# Editing a nanobody against Holliday junction resolvase

A phenylalanine in one of its loops was the most distinctive residue of this site on Holliday junction resolvase, an enzyme that cuts four-way DNA junctions. Around it lay hydrophobic strand residues and loops carrying glycine and arginine. Nothing was tested at the bench: all structures and binding effects here were model predictions.

Target sequence: MMKYSKRKGYLAERKVRMILNKHGWTTVRSGGSLGSADLVCLWRGRCILIQVKSTSKSALYTSRIPKEIQGFPLYVVVDFGYGNIRVFKPGEKATESGGVPLSKFLKTFKTAVNSA

Starting nanobody: QVQLQESGGGLVQAGGSLRLSCAASGSISSINVMGWYRQAPGKQREFVAISFRRKILYAGSVKGRFTISRDNAKNTVYLQMNSLEPEDTAVYYCNVSETFSDYWGQGTQVTVSA

Modelled complex:
């Protein structure tokens, strides 16, 4: 049994930040002062907010999470373990096979920005 | 590109005010995201205020007390900090993002005494 269950949330957040950084995003912690948002993520003039979850279960409900905070979009990123990290919109049921893998989400975002 | 230099930090009593400035060495007129961040001892860097596409996002702990602004003619981003509390003590960093690059300042110390 893990001695510090709070460490699972910290480790998941760290993994998500590392992936974002590898894709060129700057990430900063909200410090708990942005409600549901854990991370403020910046890339080439874009700003998105992320709530990070981790779970050993196959699904999570996200119905109480707002779609945006102060006009910036909020996404839910779930670490299901074993490298399976996926992005969901608030309100979606987050499942191990649903949503979009984080790396693919970031690539799609870059494509949309370059086309604009 | 762009190099950033923060100024305006220092020691102030609780309840006081400071105005931080962040001067850019190049044009910032095309830049879409400007922000102020801070790092307190023993903590990770956290955002304070972000200006993005005519929208402004403040950390909950500073909303109503701090104001972010910019002056394109002076290539400068500002953070007006009012009603300062000891919990605002940190190194404050300026960040400016453009289409292809992010730029960070070196930081300025703000210390708020009880």
């Amino acid at each position: 049994m893990m001695k510090y269950s709070k460490r699972k949330g910290y480790l998941a957040e760290r993994k998500v930040r590392m992936i974002l950084n590898k894709h060129g995003w700057t990430t900063v912690r909200s410090g708990g002062s942005l409600g549901s948002a854990d991370l403020v993520c910046l890339w080439r003039g874009r700003c998105i907010l992320i709530q990070v979850k981790s779970t050993s279960k196959s699904a999570l409900y996200t119905s109480r999470i707002p779609k945006e905070i102060q006009g910036f979009p909020l996404y839910v990123v779930v670490d299901f373990g074993y490298g399976n990290i996926r992005v969901f919109k608030p309100g979606e049921k987050a499942t191990e096979s649903g949503g979009v893998p984080l790396s693919k989400f970031l690539k799609t975002f870059k494509t949309a920005v370059n086309s604009a | 590109q762009v190099q950033l230099q923060e100024s305006g930090g220092g020691l102030v009593q609780a309840g006081g005010s400071l105005r931080l400035s962040c001067a850019a060495s190049g044009s910032i007129s095309s830049i879409n995201v400007m922000g102020w961040y801070r790092q307190a001892p023993g903590k990770q860097r956290e955002f304070v205020a972000i200006s993005f596409r005519r929208k402004i996002l403040y950390a909950g702990s500073v909303k109503g007390r701090f104001t972010i602004s910019r002056d394109n003619a002076k290539n400068t981003v500002y953070l007006q900090m009012n009603s300062l509390e000891p919990e605002d003590t940190a190194v404050y960093y300026c960040n400016v993002s453009e289409t292809f690059s992010d730029y960070w300042g070196q930081g300025t110390q703000v210390t708020v005494s009880a």

Numbering is sequential along each chain, with no antibody scheme applied. At the start, the binder's CDR2 lay against target Phe72 and its neighbors, while CDR1 and CDR3 met the target's Arg44–Gly45 loop. Framework residues covered target Val28, Leu34, Val40 and Leu42. The starting design served as the first running best.

## 1. Leu57→Phe

With Leu57→Phe introduced, the binder's predicted affinity for the target fell sharply. In CDR2, the leucine had rested against target Leu34, Gln70 and Phe72, whereas the mutant could not be placed with confidence. Phenylalanine is also hydrophobic, but its broad, rigid ring may not have fitted the space. Leucine stayed.

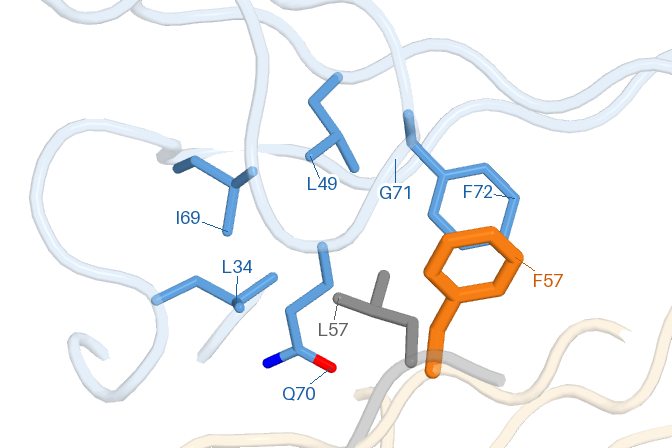
Leu57→Phe overlaid on the earlier pose near target Leu34, Gln70 and Phe72, with the old side chain gray, the new one orange and target residues blue. The close-ups each come from a single predicted structure, whose polar contacts are dashed; the text goes by what most predictions agree on, which may be fewer bonds.

## 2. Ser97→Phe

The Ser97→Phe mutant seemed, in the model, to bind less strongly than the running best. This CDR3 serine had only grazed target Leu42 and Gly45. A ring might have filled out that contact, but no reliable pose emerged, which suggested too little room beside the target loop. The edit was dropped.

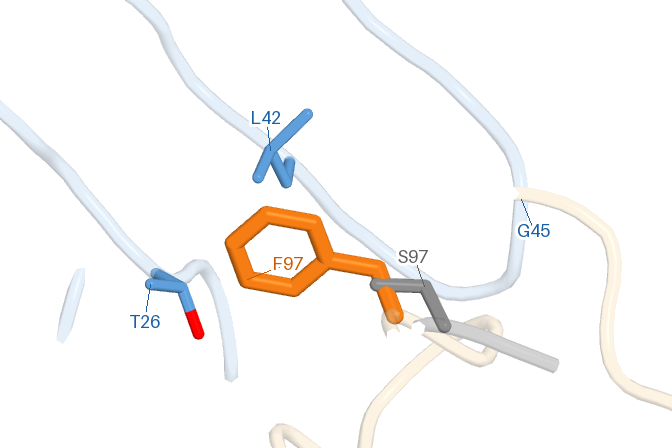
Ser97→Phe overlaid on the earlier pose, with target Thr26, Leu42 and Gly45.

## 3. Phe100→Ser

I'd call Phe100→Ser a predicted winner for binding the target. The CDR3 phenylalanine had leaned on target Arg44, which the serine hardly reached. Elsewhere, binder Ser97 gained a hydrogen bond to the backbone of target Gly45, binder Leu57 reached target Ile69, and binder Trp104 met target Val28. Binder Asn32 lost touch with target Gly45. Removing the ring may have let the surrounding interface settle more closely. This mutant became the running best.

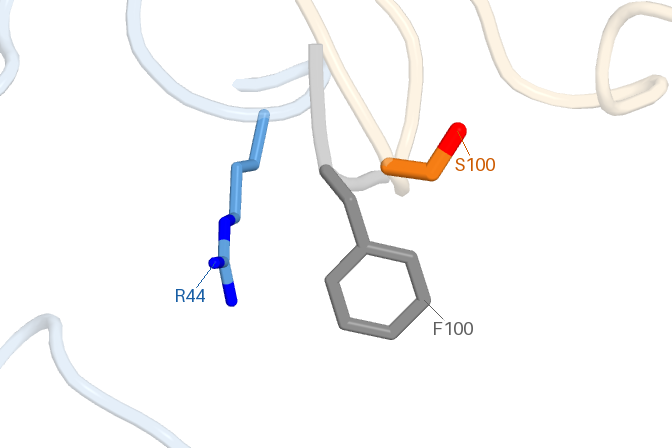
Phe100→Ser beside target Arg44.

## 4. Ser97→Glu

The binder with Ser97→Glu was a far weaker predicted hit than the running best. Glutamate lay against target Leu42 but gave up the serine's hydrogen bond to the backbone of target Gly45. Other losses included the bond from binder Gln44 to target Arg17 and the contact of binder Ile50 with target Phe72. A carboxylate cannot donate to a backbone carbonyl and is costly to bury beside leucine, which probably explained the decline. Serine stayed.

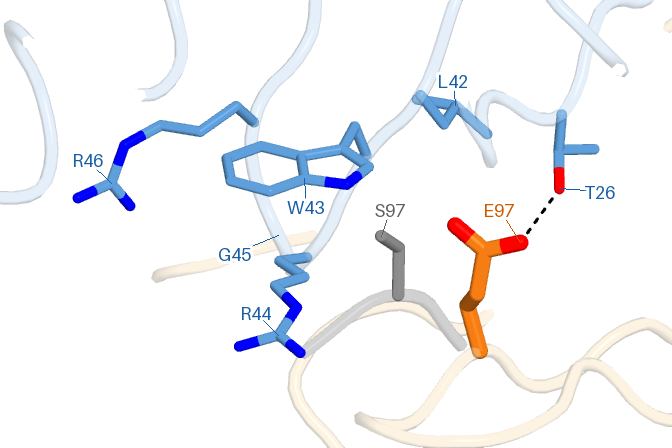
Ser97→Glu with target Thr26 and the stretch from Leu42 to Arg46.

## 5. Ile56→Asp

With Ile56→Asp introduced, computed affinity held steady. The CDR2 isoleucine had only brushed target Gln70, and aspartate brushed target Gln70 and Phe72. Tolerance of a charge in place of a hydrophobic group suggested a largely exposed position. The running best was unchanged.

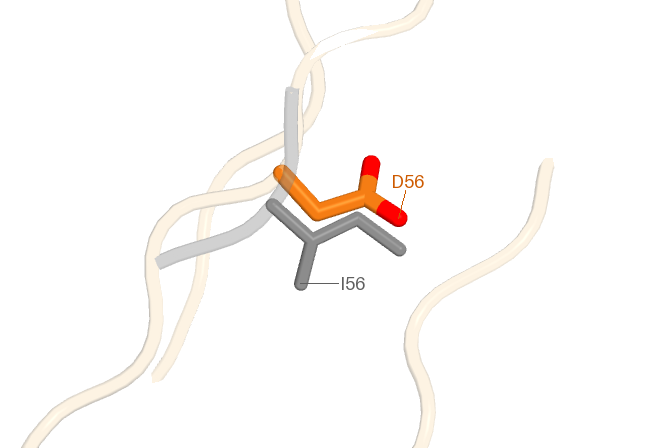
Ile56→Asp, with no target residue close enough to draw.

## 6. Leu57→Arg

The Leu57→Arg mutant was predicted to bind much less strongly than the running best. By now the leucine sat among target Leu34, Leu49, Ile69, Gln70 and Phe72, and with arginine the model found no convincing pose. A long, charged side chain was presumably a poor match for this mostly nonpolar pocket. The edit was discarded.

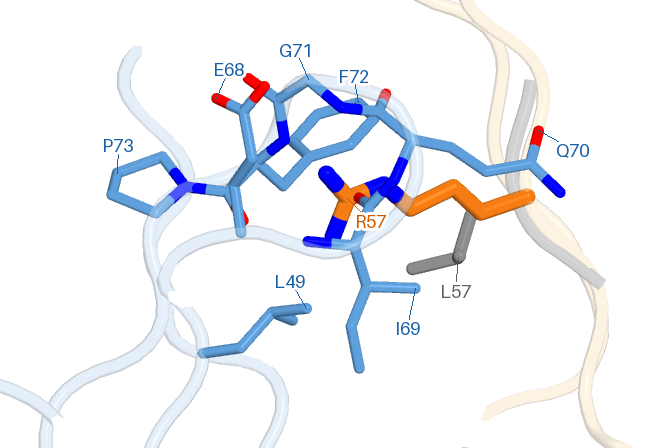
Leu57→Arg overlaid on the earlier pose, with target Leu49 and Glu68 through Pro73.

## 7. Leu57→Trp

I'd call Leu57→Trp a heavy loser for predicted binding. The leucine's fit between target Leu34, Leu49 and the loop from Ile69 to Phe72 gave way to an uncertain placement of the binder. Tryptophan offers ample nonpolar surface, so its bulk was the likelier problem. It was not kept.

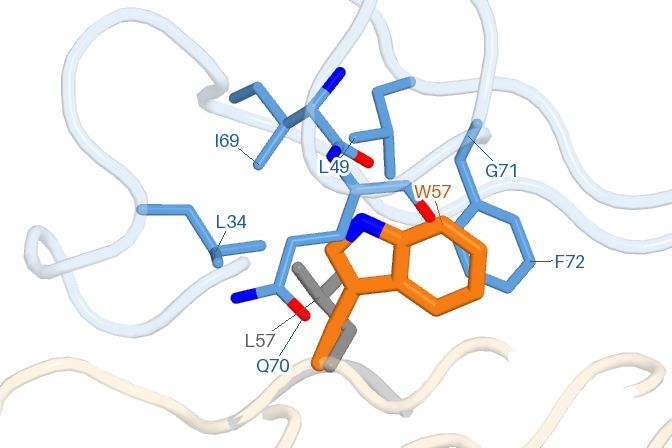
Leu57→Trp overlaid on the earlier pose, with target Leu34, Leu49, Ile69 and Phe72.

## 8. Leu57→Tyr

The binder with Leu57→Tyr came out of the model as a much weaker hit than the running best. Again no dependable pose replaced the leucine's contacts with the target pocket. Tyrosine adds a hydroxyl that needs a partner, but phenylalanine had fared badly without one, so size and shape seemed the shared difficulty. Leucine remained.

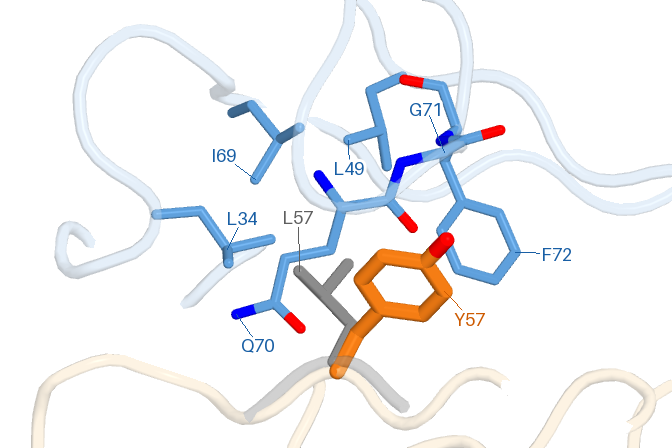
Leu57→Tyr overlaid on the earlier pose, with target Leu34, Leu49, Ile69 and Phe72.

## 9. Ile56→Leu

With Ile56→Leu introduced, predicted affinity rose. Isoleucine had skimmed target Gln70, and leucine skimmed target Gln70 and Phe72. Aspartate had done the same without benefit, so the contacts did not explain the gain. The mutant, which also carried Ser100, became the running best.

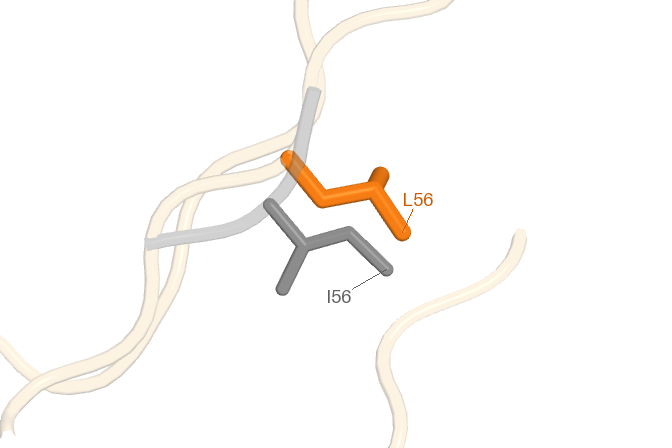
Ile56→Leu, with no target residue near enough to be shown.

## 10. Glu98→Asp

The Glu98→Asp mutant seemed to bind far less strongly than the running best in the prediction. The CDR3 glutamate had lightly touched target Arg44 and Gly45, while aspartate made no lasting contact. Binder Leu57 also lost target Leu49 and Ile69, and binder Gln44 came away from target Arg29. Holding the charge closer to the backbone may have disturbed CDR3, though the faint local contacts could not account for so large an effect. Glutamate stayed.

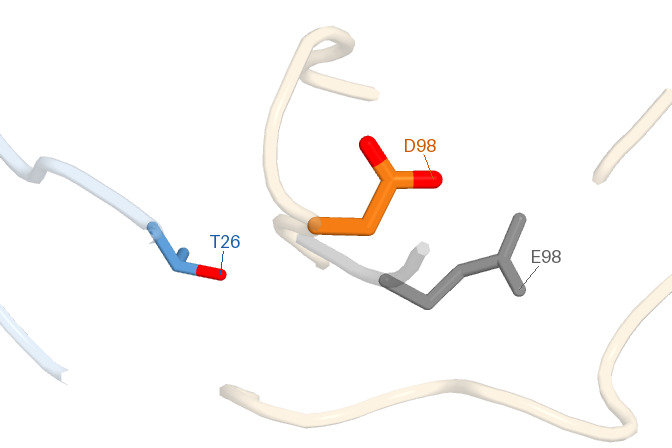
Glu98→Asp near target Thr26, with the old binder overlaid on the new pose.

## 11. Tyr58→Thr

I'd call Tyr58→Thr a loser for modelled binding. Both residues made the same hydrogen bond from the CDR2 backbone to target Gln70, so the contacts left the decline unexplained. The ring may have helped support the binder's own structure next to Leu57. Tyrosine was retained.

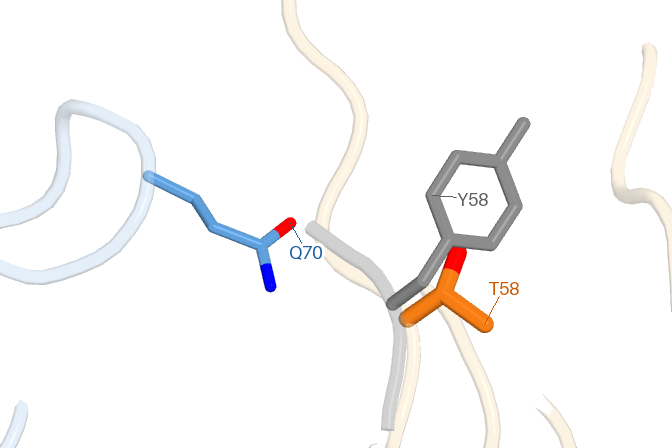
Tyr58→Thr beside target Gln70.

## 12. Ser97→Asn

The binder with Ser97→Asn was a stronger predicted hit than the running best. In that design, serine had hydrogen-bonded to the backbone of target Arg44 and Gly45. Asparagine kept both bonds and also nestled against target Leu42. Its small, neutral amide apparently filled more space while still satisfying the loop.

Binder Ile31 also gained contact with target Gly45, and binder Asp102 with target Thr26, although binder Arg53 came close to the like-charged target Arg46. The mutant became the running best, carrying Leu56 and Ser100 forward.

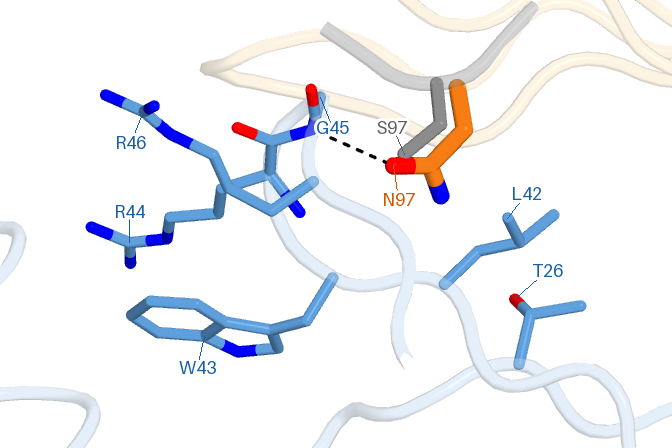
Ser97→Asn with target Thr26 and the stretch from Leu42 to Arg46.

## 13. Leu56→Glu

With Leu56→Glu introduced, modelled affinity stayed about level. Both side chains made only glancing contact with target Gln70 and Phe72. That glutamate matched leucine argued against hydrophobic burial as the source of the earlier gain here. Leucine stayed in the running best.

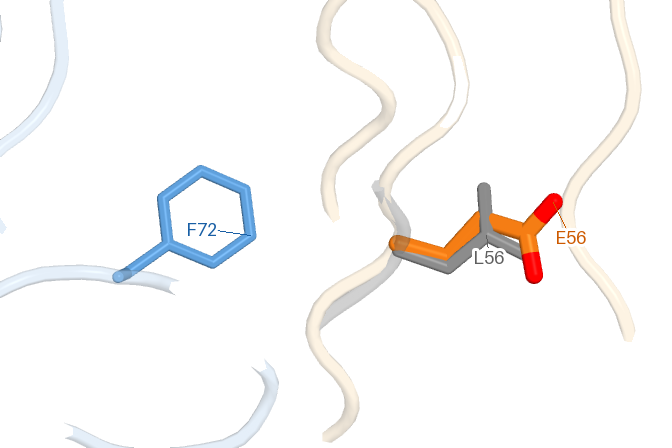
Leu56→Glu near target Phe72.

## 14. Asn97→Phe

The Asn97→Phe mutant was expected to bind much less strongly than the running best. The ring lay against target Val28, abandoning target Leu42 and both hydrogen bonds to the loop backbone. In CDR1, binder Ile31 and Val33 lost target Gly45 and Arg46, respectively. A new contact between binder Phe47 and target Ser30 evidently did not compensate for loosening the hold on that loop. Asparagine stayed.

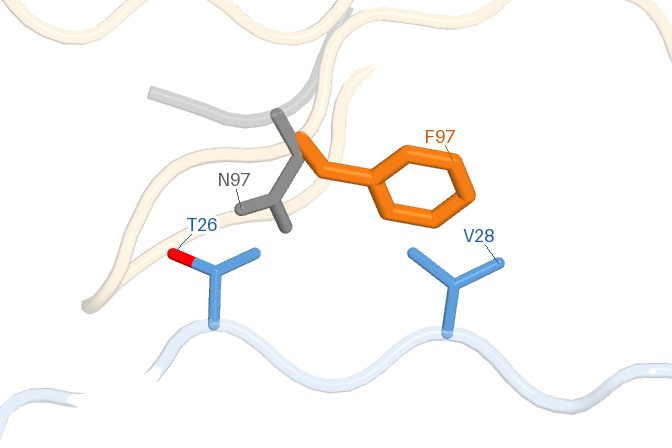
Asn97→Phe near target Thr26 and Val28, with the old binder overlaid on the new pose.

## 15. Glu98→Ala

I'd call Glu98→Ala neutral for predicted binding. Alanine grazed target Arg44 and Gly45 as glutamate had, and binder Asn97 added contact with target Trp43, including a hydrogen bond to its backbone. The glutamate's charge therefore seemed dispensable, and the earlier decline more likely reflected something aspartate introduced. The edit was not carried forward.

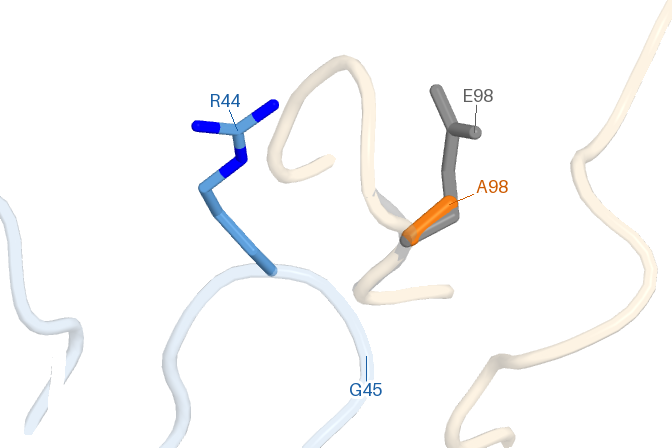
Glu98→Ala beside target Arg44 and Gly45.

## 16. Asp102→Ser

The binder with Asp102→Ser was a comparable hit to the running best in the model. The CDR3 aspartate had both hydrogen-bonded to target Thr26 and rested against it, while serine kept only the bond. A small polar partner appeared sufficient for the threonine, with no need for a charge. Aspartate remained.

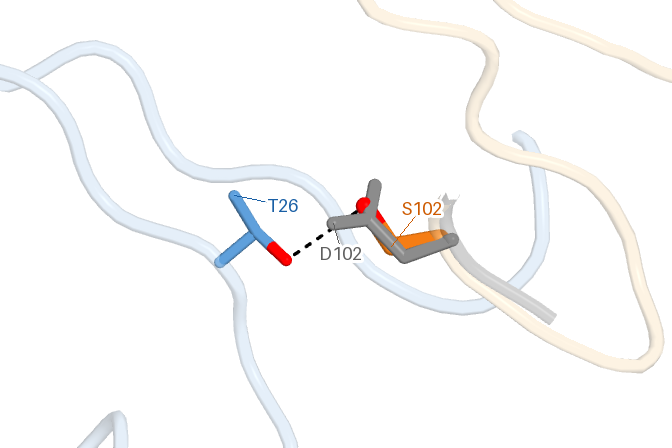
Asp102→Ser beside target Thr26.

## 17. Thr99→Tyr

With Thr99→Tyr introduced, predicted affinity changed little. The CDR3 threonine had been at the fringe of target Arg44 and Gly45, whereas tyrosine lay against that arginine and hydrogen-bonded to it. Binder Ser61 also gained hydrogen bonds to target Ser33. These additions may have been too exposed to improve on interactions with water. The running best kept threonine.

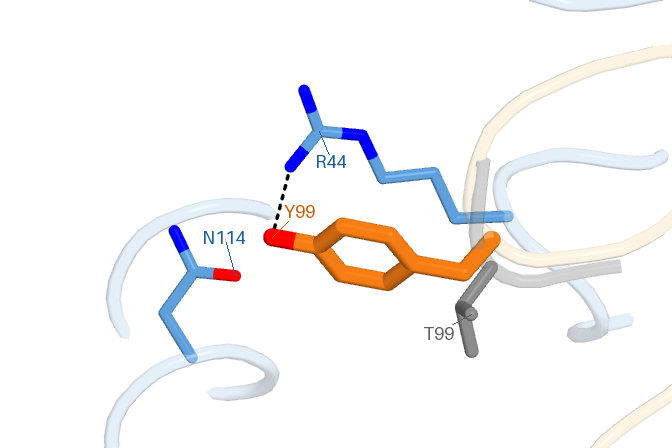
Thr99→Tyr with target Arg44 and Asn114.

## 18. Asn97→Ile

The Asn97→Ile mutant seemed, by prediction, to bind far less strongly than the running best. Isoleucine met target Thr26 in place of Leu42, the bonds to the loop backbone disappeared, and the pose shifted. Binder Glu46 and Phe47 formed hydrogen bonds to target Ser33, but binder Ile31 and Val33 lost contacts with the target loop at Gly45 and Arg46. Like glutamate and phenylalanine, isoleucine has no side-chain hydrogen-bond donor, which probably cost it this anchor. The edit was dropped.

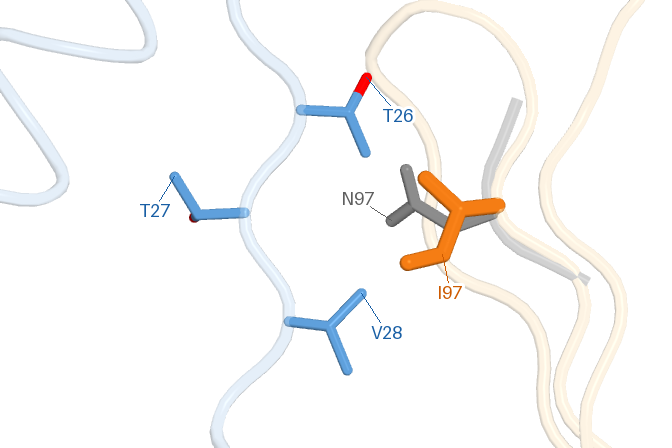
Asn97→Ile near target Thr26, Thr27 and Val28, with the old binder overlaid on the new pose.

## The overall best

The best design was mutant 12, carrying Ile56→Leu/Ser97→Asn/Phe100→Ser. It was predicted to bind far better than the start, and its interface was modelled with confidence.

Final nanobody: QVQLQESGGGLVQAGGSLRLSCAASGSISSINVMGWYRQAPGKQREFVAISFRRKLLYAGSVKGRFTISRDNAKNTVYLQMNSLEPEDTAVYYCNVNETSSDYWGQGTQVTVSA

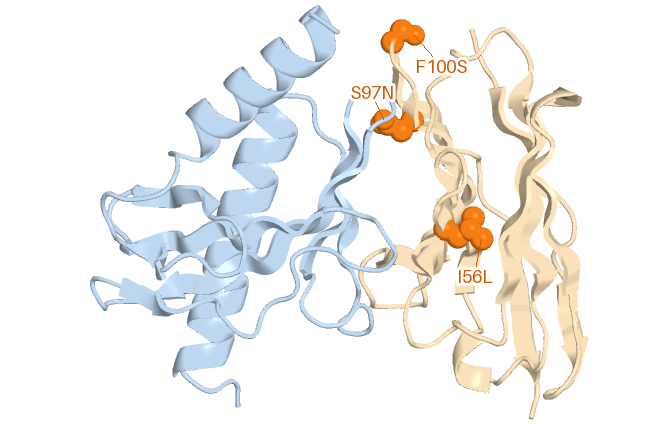
The whole final complex, with the target pale blue, the binder pale orange and the side chains that differ from the start as orange spheres.

## What this target wants from a binder

The predictions favored two anchors. One was leucine at binder position 57, in the pocket formed by target Leu34, Leu49, Ile69, Gln70 and Phe72. Aromatic rings and arginine were strongly disfavored there, and smaller residues went untested. The other was a small, neutral hydrogen-bond donor at binder position 97, facing the backbone of target Arg44 and Gly45. Asparagine, which also reached target Leu42, did best, while glutamate, phenylalanine and isoleucine did poorly.

Unedited binder residues supplied much of the remaining modelled interface. Tyr37, Phe47 and Trp104 covered the target's strands, Ile50, Phe52 and Lys55 flanked target Phe72, and Gln44 hydrogen-bonded to target Arg17.

Elsewhere on the binder, the predictions favored serine over phenylalanine at 100, tyrosine over threonine at 58, and leucine over isoleucine at 56, where glutamate did about as well. Position 102 accepted either small polar partner for target Thr26, and extra contact from position 99 to target Arg44 brought no clear gain. Position 98 tolerated glutamate or alanine, but aspartate was a residue to avoid there.